# Fitting a nanobody to the toxin RelE

How does a binder cover a surface where acidic side chains sit beside oily and aromatic ones? Carboxylates are costly to strip of water unless they find polar partners, while hydrocarbon is best buried. A mostly helical site on RelE, a bacterial addiction module toxin, poses both problems at once.

The target sequence: MTNDTIKTVIWVNSAKEELLEFPEDVIDEIGYILYRVQINQNHPKIKPLKGFNGVFEIRSNYQTDTYRTIYAIKIDDTVYVLHAFKEKSPKGIKTPQQTIDLIQQRLQIAIQISQTRQS

The starting nanobody: EVQLVESGGGLVQPGGSLTLSCAASGFTVSTYGMAWYRQAPGKKRELVAYIRKGSTIYYMDSVKGRFTISRDNAKNSVYLQMNSLRAEDTAVYYCAKPPKGVFGLFEGGMDYWGQGTLVTVSS

In silico complex, binder last:
Amino acid sequence: MTNDTIKTVIWVNSAKEELLEFPEDVIDEIGYILYRVQINQNHPKIKPLKGFNGVFEIRSNYQTDTYRTIYAIKIDDTVYVLHAFKEKSPKGIKTPQQTIDLIQQRLQIAIQISQTRQS
Amino acid sequence: EVQLVESGGGLVQPGGSLTLSCAASGFTVSTYGMAWYRQAPGKKRELVAYIRKGSTIYYMDSVKGRFTISRDNAKNSVYLQMNSLRAEDTAVYYCAKPPKGVFGLFEGGMDYWGQGTLVTVSS
Repeated sequence: MTNDTIKTVIWVNSAKEELLEFPEDVIDEIGYILYRVQINQNHPKIKPLKGFNGVFEIRSNYQTDTYRTIYAIKIDDTVYVLHAFKEKSPKGIKTPQQTIDLIQQRLQIAIQISQTRQS
Repeated sequence: EVQLVESGGGLVQPGGSLTLSCAASGFTVSTYGMAWYRQAPGKKRELVAYIRKGSTIYYMDSVKGRFTISRDNAKNSVYLQMNSLRAEDTAVYYCAKPPKGVFGLFEGGMDYWGQGTLVTVSS
């Protein structure tokens, strides 16, 4: 049975501008994958982000580069896009702590946005 | 001024085929991603197929293998070939255009919509 609910998207801080800096083919692929998230469907390029609960990443490979988009879906019935960035280490080295700290900061902002919308 | 005009809808039996056309004016289809959406009675509008600027095509799982989106740049048109039609494919089908340089696959991300063309699949 198909789920007919479509989640909305909220872009936290500069996340939308960050995503729009990617090559158009990457933007289109991430947009397609995010649409699937909005309709509660899976995609092979979605993975949980280690160290977080309810936070996921989309990895899009283009030429020799990897582009990552981070979103949260367990705060409420909204997809919160937290951060989009080009991976600086293609060898699978862990996400830099500065990036992890930014994601955590924006996750807290998403939680605050959710609380305001529910008040 | 941008206009999108769909045609080709109609009544067809299960297992049948239809070709939908979307004639575009006011912009060049080759410079944008173009999408087909559909809306069944009582449901929200959903993506069917998306043809990317210059390359890859995306299909929703429910239509993959049965539907084909294509583009004819000389005629400034986009097509949806629908084969092996099923009752659940009954819907109004819309052609849609995103803003330039934006992934417009979110419901609110398309700039312009056609008027729609009705496809009814009924035995």

All structures and binding effects here are computed, and none is measured. Each variant is built on the best design so far, the incumbent, and compared with it. Numbering runs sequentially along each chain and follows no antibody scheme. Mutations are always in the nanobody, whose binding loops are CDR1, CDR2 and CDR3.

## 1. Positions 50 and 59

This variant has arginine in place of Tyr50 and asparagine in place of Tyr59, both in CDR2. Tyr50 grazes the target's Asp28, and Tyr59 makes a backbone hydrogen bond with the target's Tyr32.

Where these mutations are made, predicted affinity drops sharply. No reliable binding pose emerges, so contacts cannot say which mutation is responsible.

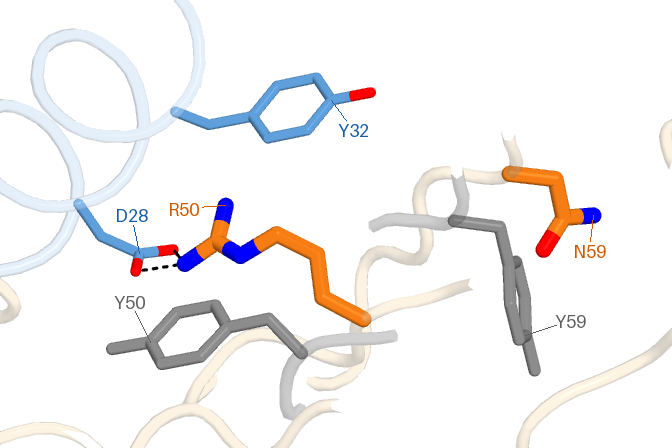
Arginine in place of Tyr50 and asparagine in place of Tyr59 near RelE's Asp28 and Tyr32, with old side chains gray, new ones orange and target residues blue. Dashes in these pictures mark polar contacts in a single prediction; only those that persist from model to model count as bonds in the text.

## 2. Positions 29, 102 and 106

CDR1 takes phenylalanine in place of Val29, which has no steady contact. CDR3 takes proline in place of Val102, which brushes the target's Leu20, and serine in place of Phe106, which rests against the target's Trp11 and Leu34.

Adding these mutations should make binding weaker. The resulting pose is too uncertain to explain the loss, and the starting design remains the incumbent.

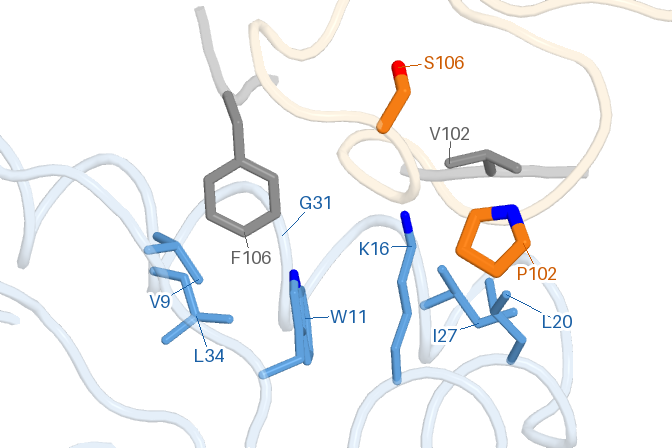
Serine in place of Phe106 and proline in place of Val102, overlaid on the earlier pose near RelE's Trp11, Leu20 and Leu34.

## 3. Positions 102, 106 and 109

Serine in place of Phe106 now comes with threonine in place of Val102 and aspartate in place of Gly109. Of these CDR3 residues, only Phe106 has substantial contacts, with the target's Trp11 and Leu34.

With these in place, predicted binding stays about level, and the incumbent stands. Ser106 only skims RelE, and the other two make no steady contact. The binder's Phe103 gains the target's Leu20 and its Leu105 gains the target's Tyr35, so neighbors may compensate for the missing ring.

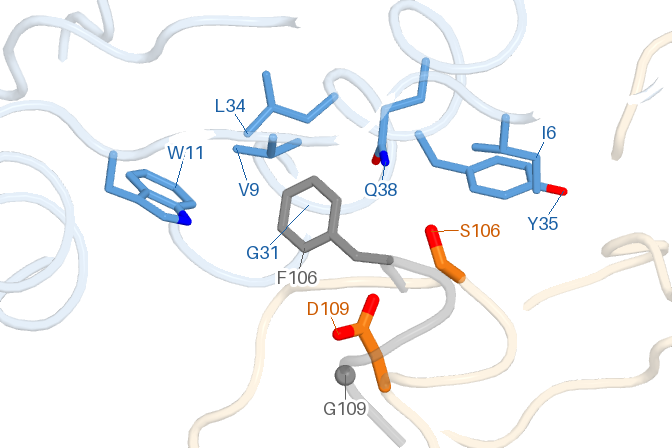
Serine in place of Phe106 and aspartate in place of Gly109, with RelE's Trp11, Leu34 and Tyr35.

## 4. Positions 52, 53 and 98

CDR2 gets threonine in place of both Arg52 and Lys53, and CDR3 gets lysine in place of Pro98, which has no steady contact. Arg52 makes a salt bridge and a backbone hydrogen bond with the target's Asp25 and leans on its Asp28. Lys53 pairs with the target's Glu24.

When this trio is modeled, the complex is stabilized, and the variant becomes the incumbent. Lys98 forms salt bridges with the target's Glu24 and Asp28, Thr52 sits against that same Asp28, and Thr53 grazes RelE's Asp25. The binder's Gly101 and Phe103 also gain contacts. Compact CDR2 side chains may let the nanobody seat better, though this variant cannot apportion credit.

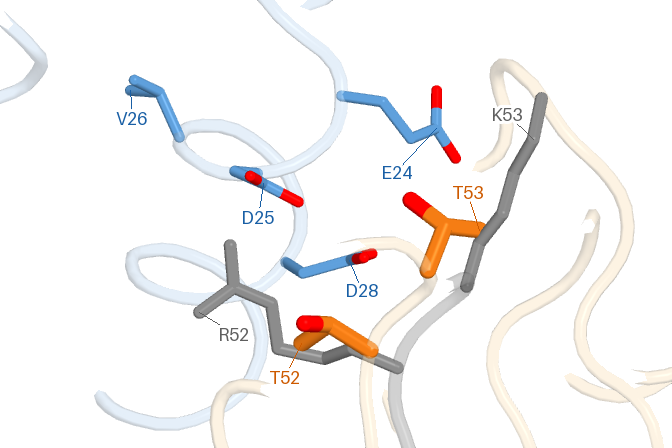
Threonine in place of Arg52 and of Lys53, beside RelE's Glu24, Asp25 and Asp28.

## 5. Positions 50, 101 and 106

The mutations are lysine in place of Tyr50, tyrosine in place of Gly101 and serine in place of Phe106. In the incumbent, Tyr50 hydrogen-bonds to the target's Asp28, Gly101's backbone bonds to its Glu24, and Phe106 lies against its Ile6 and Tyr35.

For this variant, predicted affinity falls far below the incumbent's. Lys50 forms a salt bridge with RelE's Asp28 and Tyr101 meets its Glu24 and Ile27, but the binder's Lys98 loses its bridge to Glu24. The new charge pair may not repay the polar bonds lost.

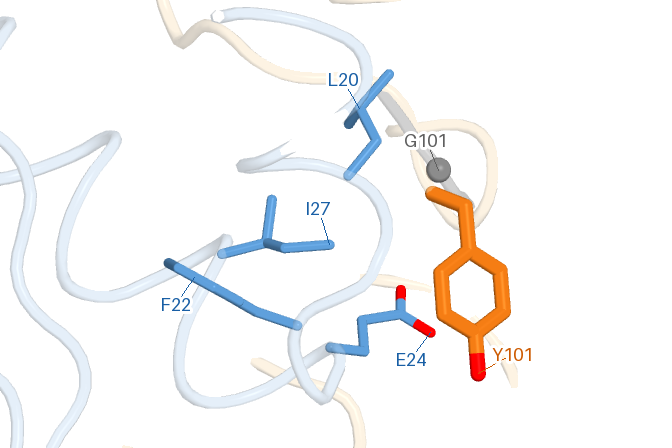
Tyrosine in place of Gly101, near RelE's Leu20, Glu24 and Ile27.

## 6. Position 103

CDR3 takes isoleucine in place of Phe103, whose ring nestles among the target's Trp11, Leu19, Ile30, Gly31 and Leu34.

Introduce this mutation and what you get is no real shift in predicted binding, so it is not kept. Ile103 contacts the target's Trp11, Leu19 and Leu20, while the binder's Lys98 and Gly101 lose their bonds to the target's Glu24. This hydrophobic patch apparently accepts a branched hydrocarbon as readily as a ring.

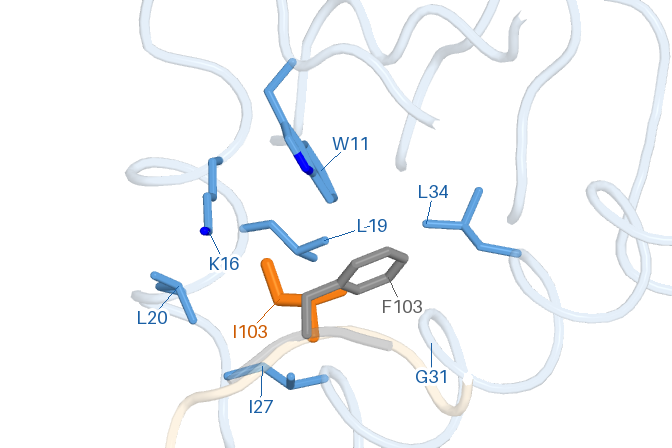
Isoleucine in place of Phe103, among RelE's Trp11, Leu19, Leu20 and Leu34.

## 7. Positions 101, 102 and 106

Here CDR3 has threonine in place of Gly101, proline in place of Val102 and glycine in place of Phe106. Gly101 bonds to the target's Glu24, Val102 brushes its Leu20 and Ile27, and Phe106 contacts its Ile6 and Tyr35.

Where these mutations are made, predicted affinity is roughly preserved, and the incumbent stays. The new residues hardly engage RelE, and Lys98 loses its salt bridges. New contacts may offset that: the binder's Thr53 hydrogen-bonds to the target's Glu24, and its Phe103 reaches the target's Ile27.

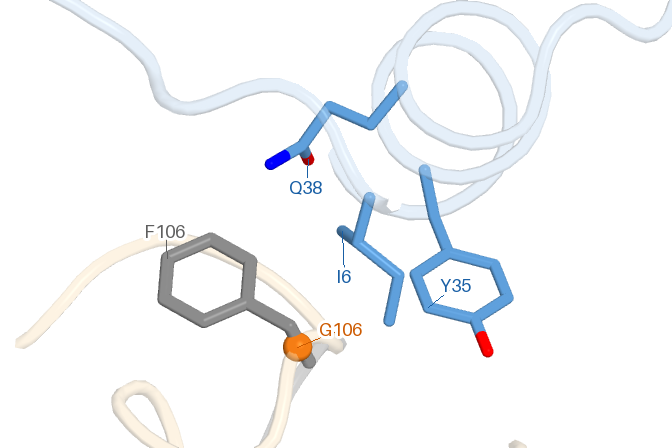
Glycine in place of Phe106, near RelE's Ile6, Tyr35 and Gln38.

## 8. Positions 58 and 103

This variant has tryptophan in place of Tyr58, which lies against the target's Glu29 and Tyr32, and threonine in place of Phe103, which occupies the hydrophobic patch.

Adding the pair should make binding weaker. Trp58 keeps the tyrosine's partners and adds the target's Asp28, but Thr103 retains only the target's Trp11. A small polar residue probably underfills the patch, although the tryptophan could also contribute.

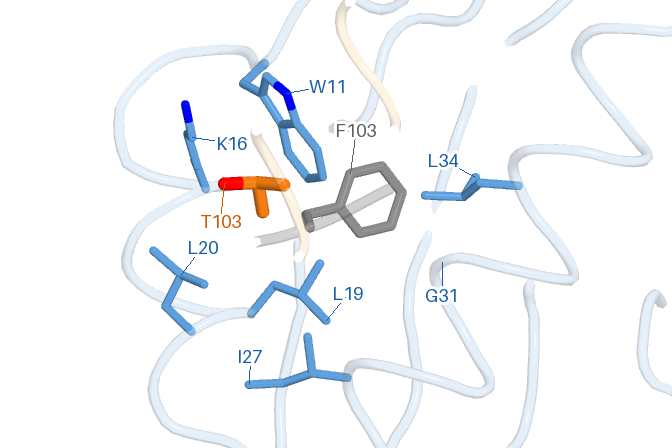
Threonine in place of Phe103, with RelE's Trp11, Leu19 and Leu34.

## 9. Positions 54 and 103

Isoleucine in place of Phe103 returns at the hydrophobic patch, alongside serine in place of Gly54, a CDR2 residue that just reaches the target's Asp25.

With both in place, predicted binding rises, making this the incumbent. Ser54 hydrogen-bonds to RelE's Asp25, and Ile103 again meets its Trp11, Leu19 and Leu20. Since isoleucine alone is neutral, the serine hydroxyl is the likely source of the gain.

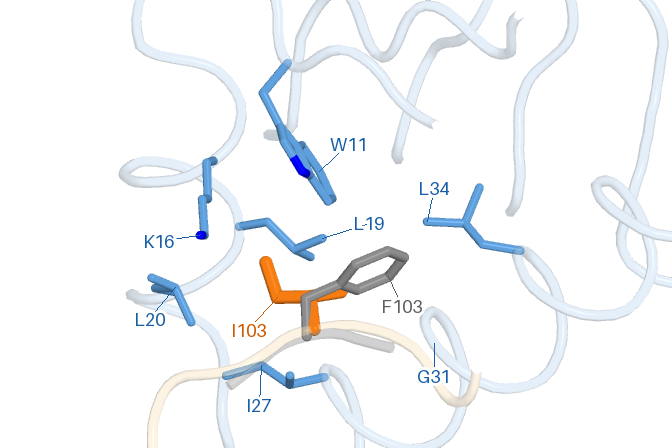
Isoleucine in place of Phe103, beside RelE's Trp11, Leu19 and Leu20.

## 10. Positions 54 and 58

CDR2 takes histidine in place of Ser54, the partner of the target's Asp25, and valine in place of Tyr58, which spans the target's Glu29 and Tyr32.

When these are modeled, the complex is strongly destabilized. His54 preserves the hydrogen bond, but Val58 reaches only RelE's Tyr32, and the binder's Met60 loses RelE's Tyr35. Valine may be too short to replace the ring, though histidine's bulk cannot be excluded.

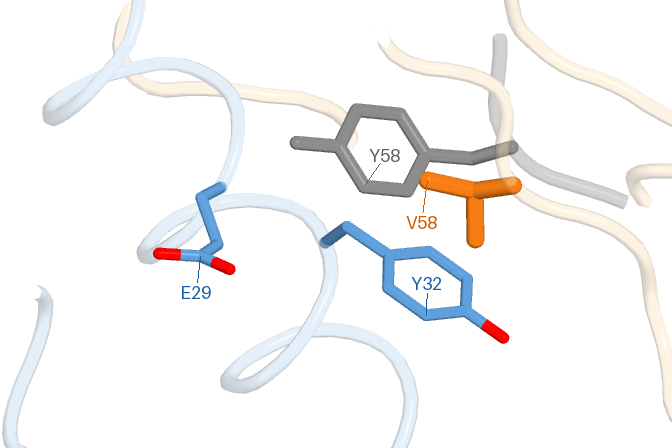
Valine in place of Tyr58, next to RelE's Glu29 and Tyr32.

## 11. Position 52

Arginine in place of Thr52 restores the starting residue where threonine now touches the target's Asp28.

For this variant, predicted affinity relative to the incumbent falls steeply. Arg52 contacts RelE's Asp28 and hydrogen-bonds to the backbone of its Asp25, without the original salt bridge. These contacts do not explain so large a loss. Perhaps the long side chain fits poorly in the remodeled interface, despite the acids nearby.

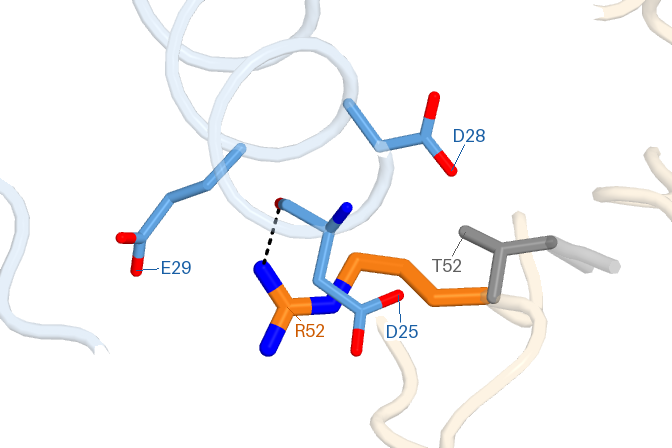
Arginine in place of Thr52, near RelE's Asp25, Asp28 and Glu29.

## 12. Positions 50, 58 and 105

The mutations are valine in place of both Tyr50 and Tyr58, and serine in place of Leu105. Tyr50 bonds to the target's Asp28, Tyr58 covers its Glu29 and Tyr32, and Leu105 lies against its Tyr32 and Tyr35.

Introduce all three and what you get is a large decline in predicted binding. Both valines touch RelE's Tyr32, but Ser105 makes only glancing contact, and the hydrogen bonds from binder positions 50, 54 and 59 disappear. The smaller side chains probably cover this helix less well.

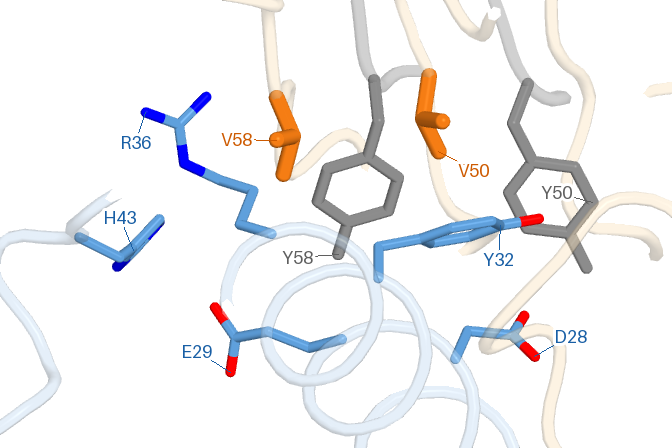
Valine in place of Tyr58 and of Tyr50, with RelE's Asp28, Glu29, Tyr32 and Arg36.

## 13. Position 103

This variant puts phenylalanine in place of Ile103, which contacts the target's Trp11, Leu19 and Leu20.

Where this reversal is made, predicted affinity is essentially preserved, so isoleucine stays. The ring trades RelE's Leu20 for its Ile30, Gly31 and Leu34. The two side chains again look interchangeable, supporting Ser54 as the useful part of variant 9.

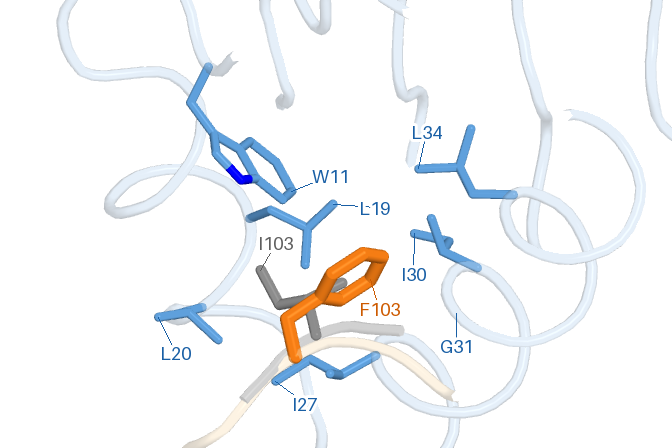
Phenylalanine in place of Ile103, among RelE's Trp11, Leu19, Ile30 and Leu34.

## 14. Position 100

CDR3 takes proline in place of Lys100, which has no steady target contact in the incumbent.

Adding this mutation should make binding little different, and it is not carried forward. Proline makes no steady contact either, suggesting that the loop tolerates both lost charge and a stiffer backbone here.

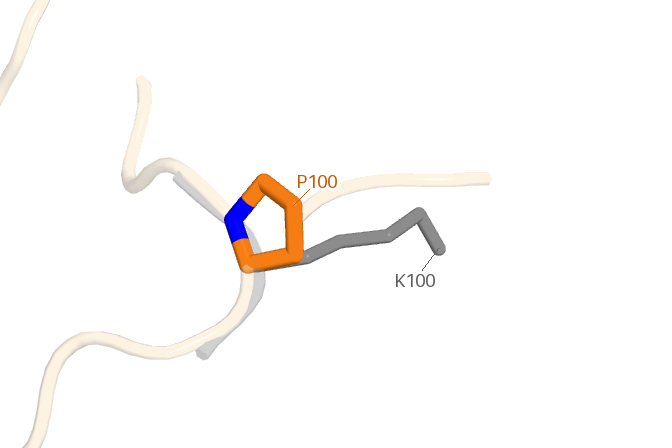
Proline in place of Lys100, with no target residue close enough to draw.

## 15. Position 106

CDR3 takes alanine in place of Phe106, whose ring now rests against the target's Gln38.

With alanine in place, predicted binding rises, and this variant becomes the incumbent. Ala106 only brushes RelE's Ile6, Tyr35 and Gln38, while the binder's Thr53 gains a hydrogen bond to RelE's Glu24. The ring has changed partners between incumbents, so it may lack a good niche, and removing it may help the interface settle elsewhere.

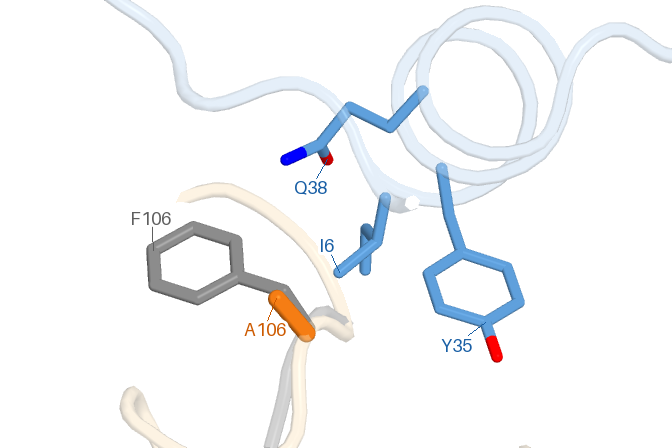
Alanine in place of Phe106, near RelE's Ile6, Tyr35 and Gln38.

## What RelE asks of a binder

The best design is variant 15, predicted to bind far better than the start. It carries Thr52, Thr53, Ser54, Lys98, Ile103 and Ala106.

Its sequence: EVQLVESGGGLVQPGGSLTLSCAASGFTVSTYGMAWYRQAPGKKRELVAYITTSSTIYYMDSVKGRFTISRDNAKNSVYLQMNSLRAEDTAVYYCAKKPKGVIGLAEGGMDYWGQGTLVTVSS

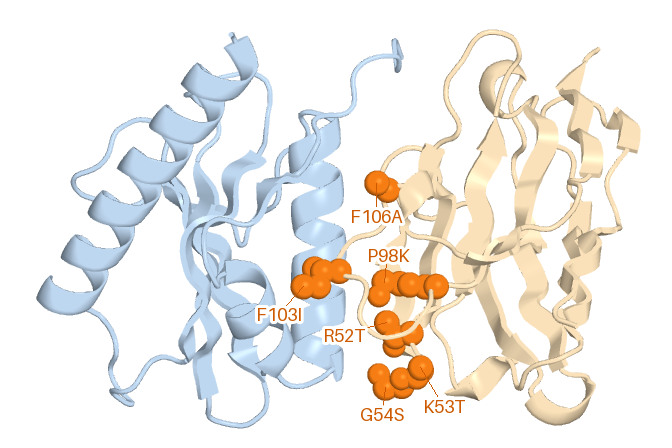
The whole final complex, with RelE pale blue, the nanobody pale orange and side chains that differ from the start as orange spheres.

Along the target's helix from Asp28 to Tyr35, the predictions favor substantial side chains: the binder's Tyr50, Tyr58 and Leu105, supported by a backbone hydrogen bond at Tyr59. The framework contributes too, with Leu47 and Met60 against the target's Tyr35 and Asp61 paired with its Arg36. For the patch around the target's Trp11 and Leu19, they favor isoleucine or phenylalanine at binder position 103, while alanine suffices at 106.

Facing the target's Glu24, Asp25 and Asp28, they favor small hydroxyl-bearing residues at binder positions 52 to 54. Lysine salt bridges appear less dependable: those of Lys98 are absent from the final model, where Lys100 pairs with the target's Glu24.

The predictions argue most directly against restoring arginine at 52. They also caution against replacing Tyr50, shrinking Tyr58 or making 103 or 105 small and polar, although those changes appear only in combination with others.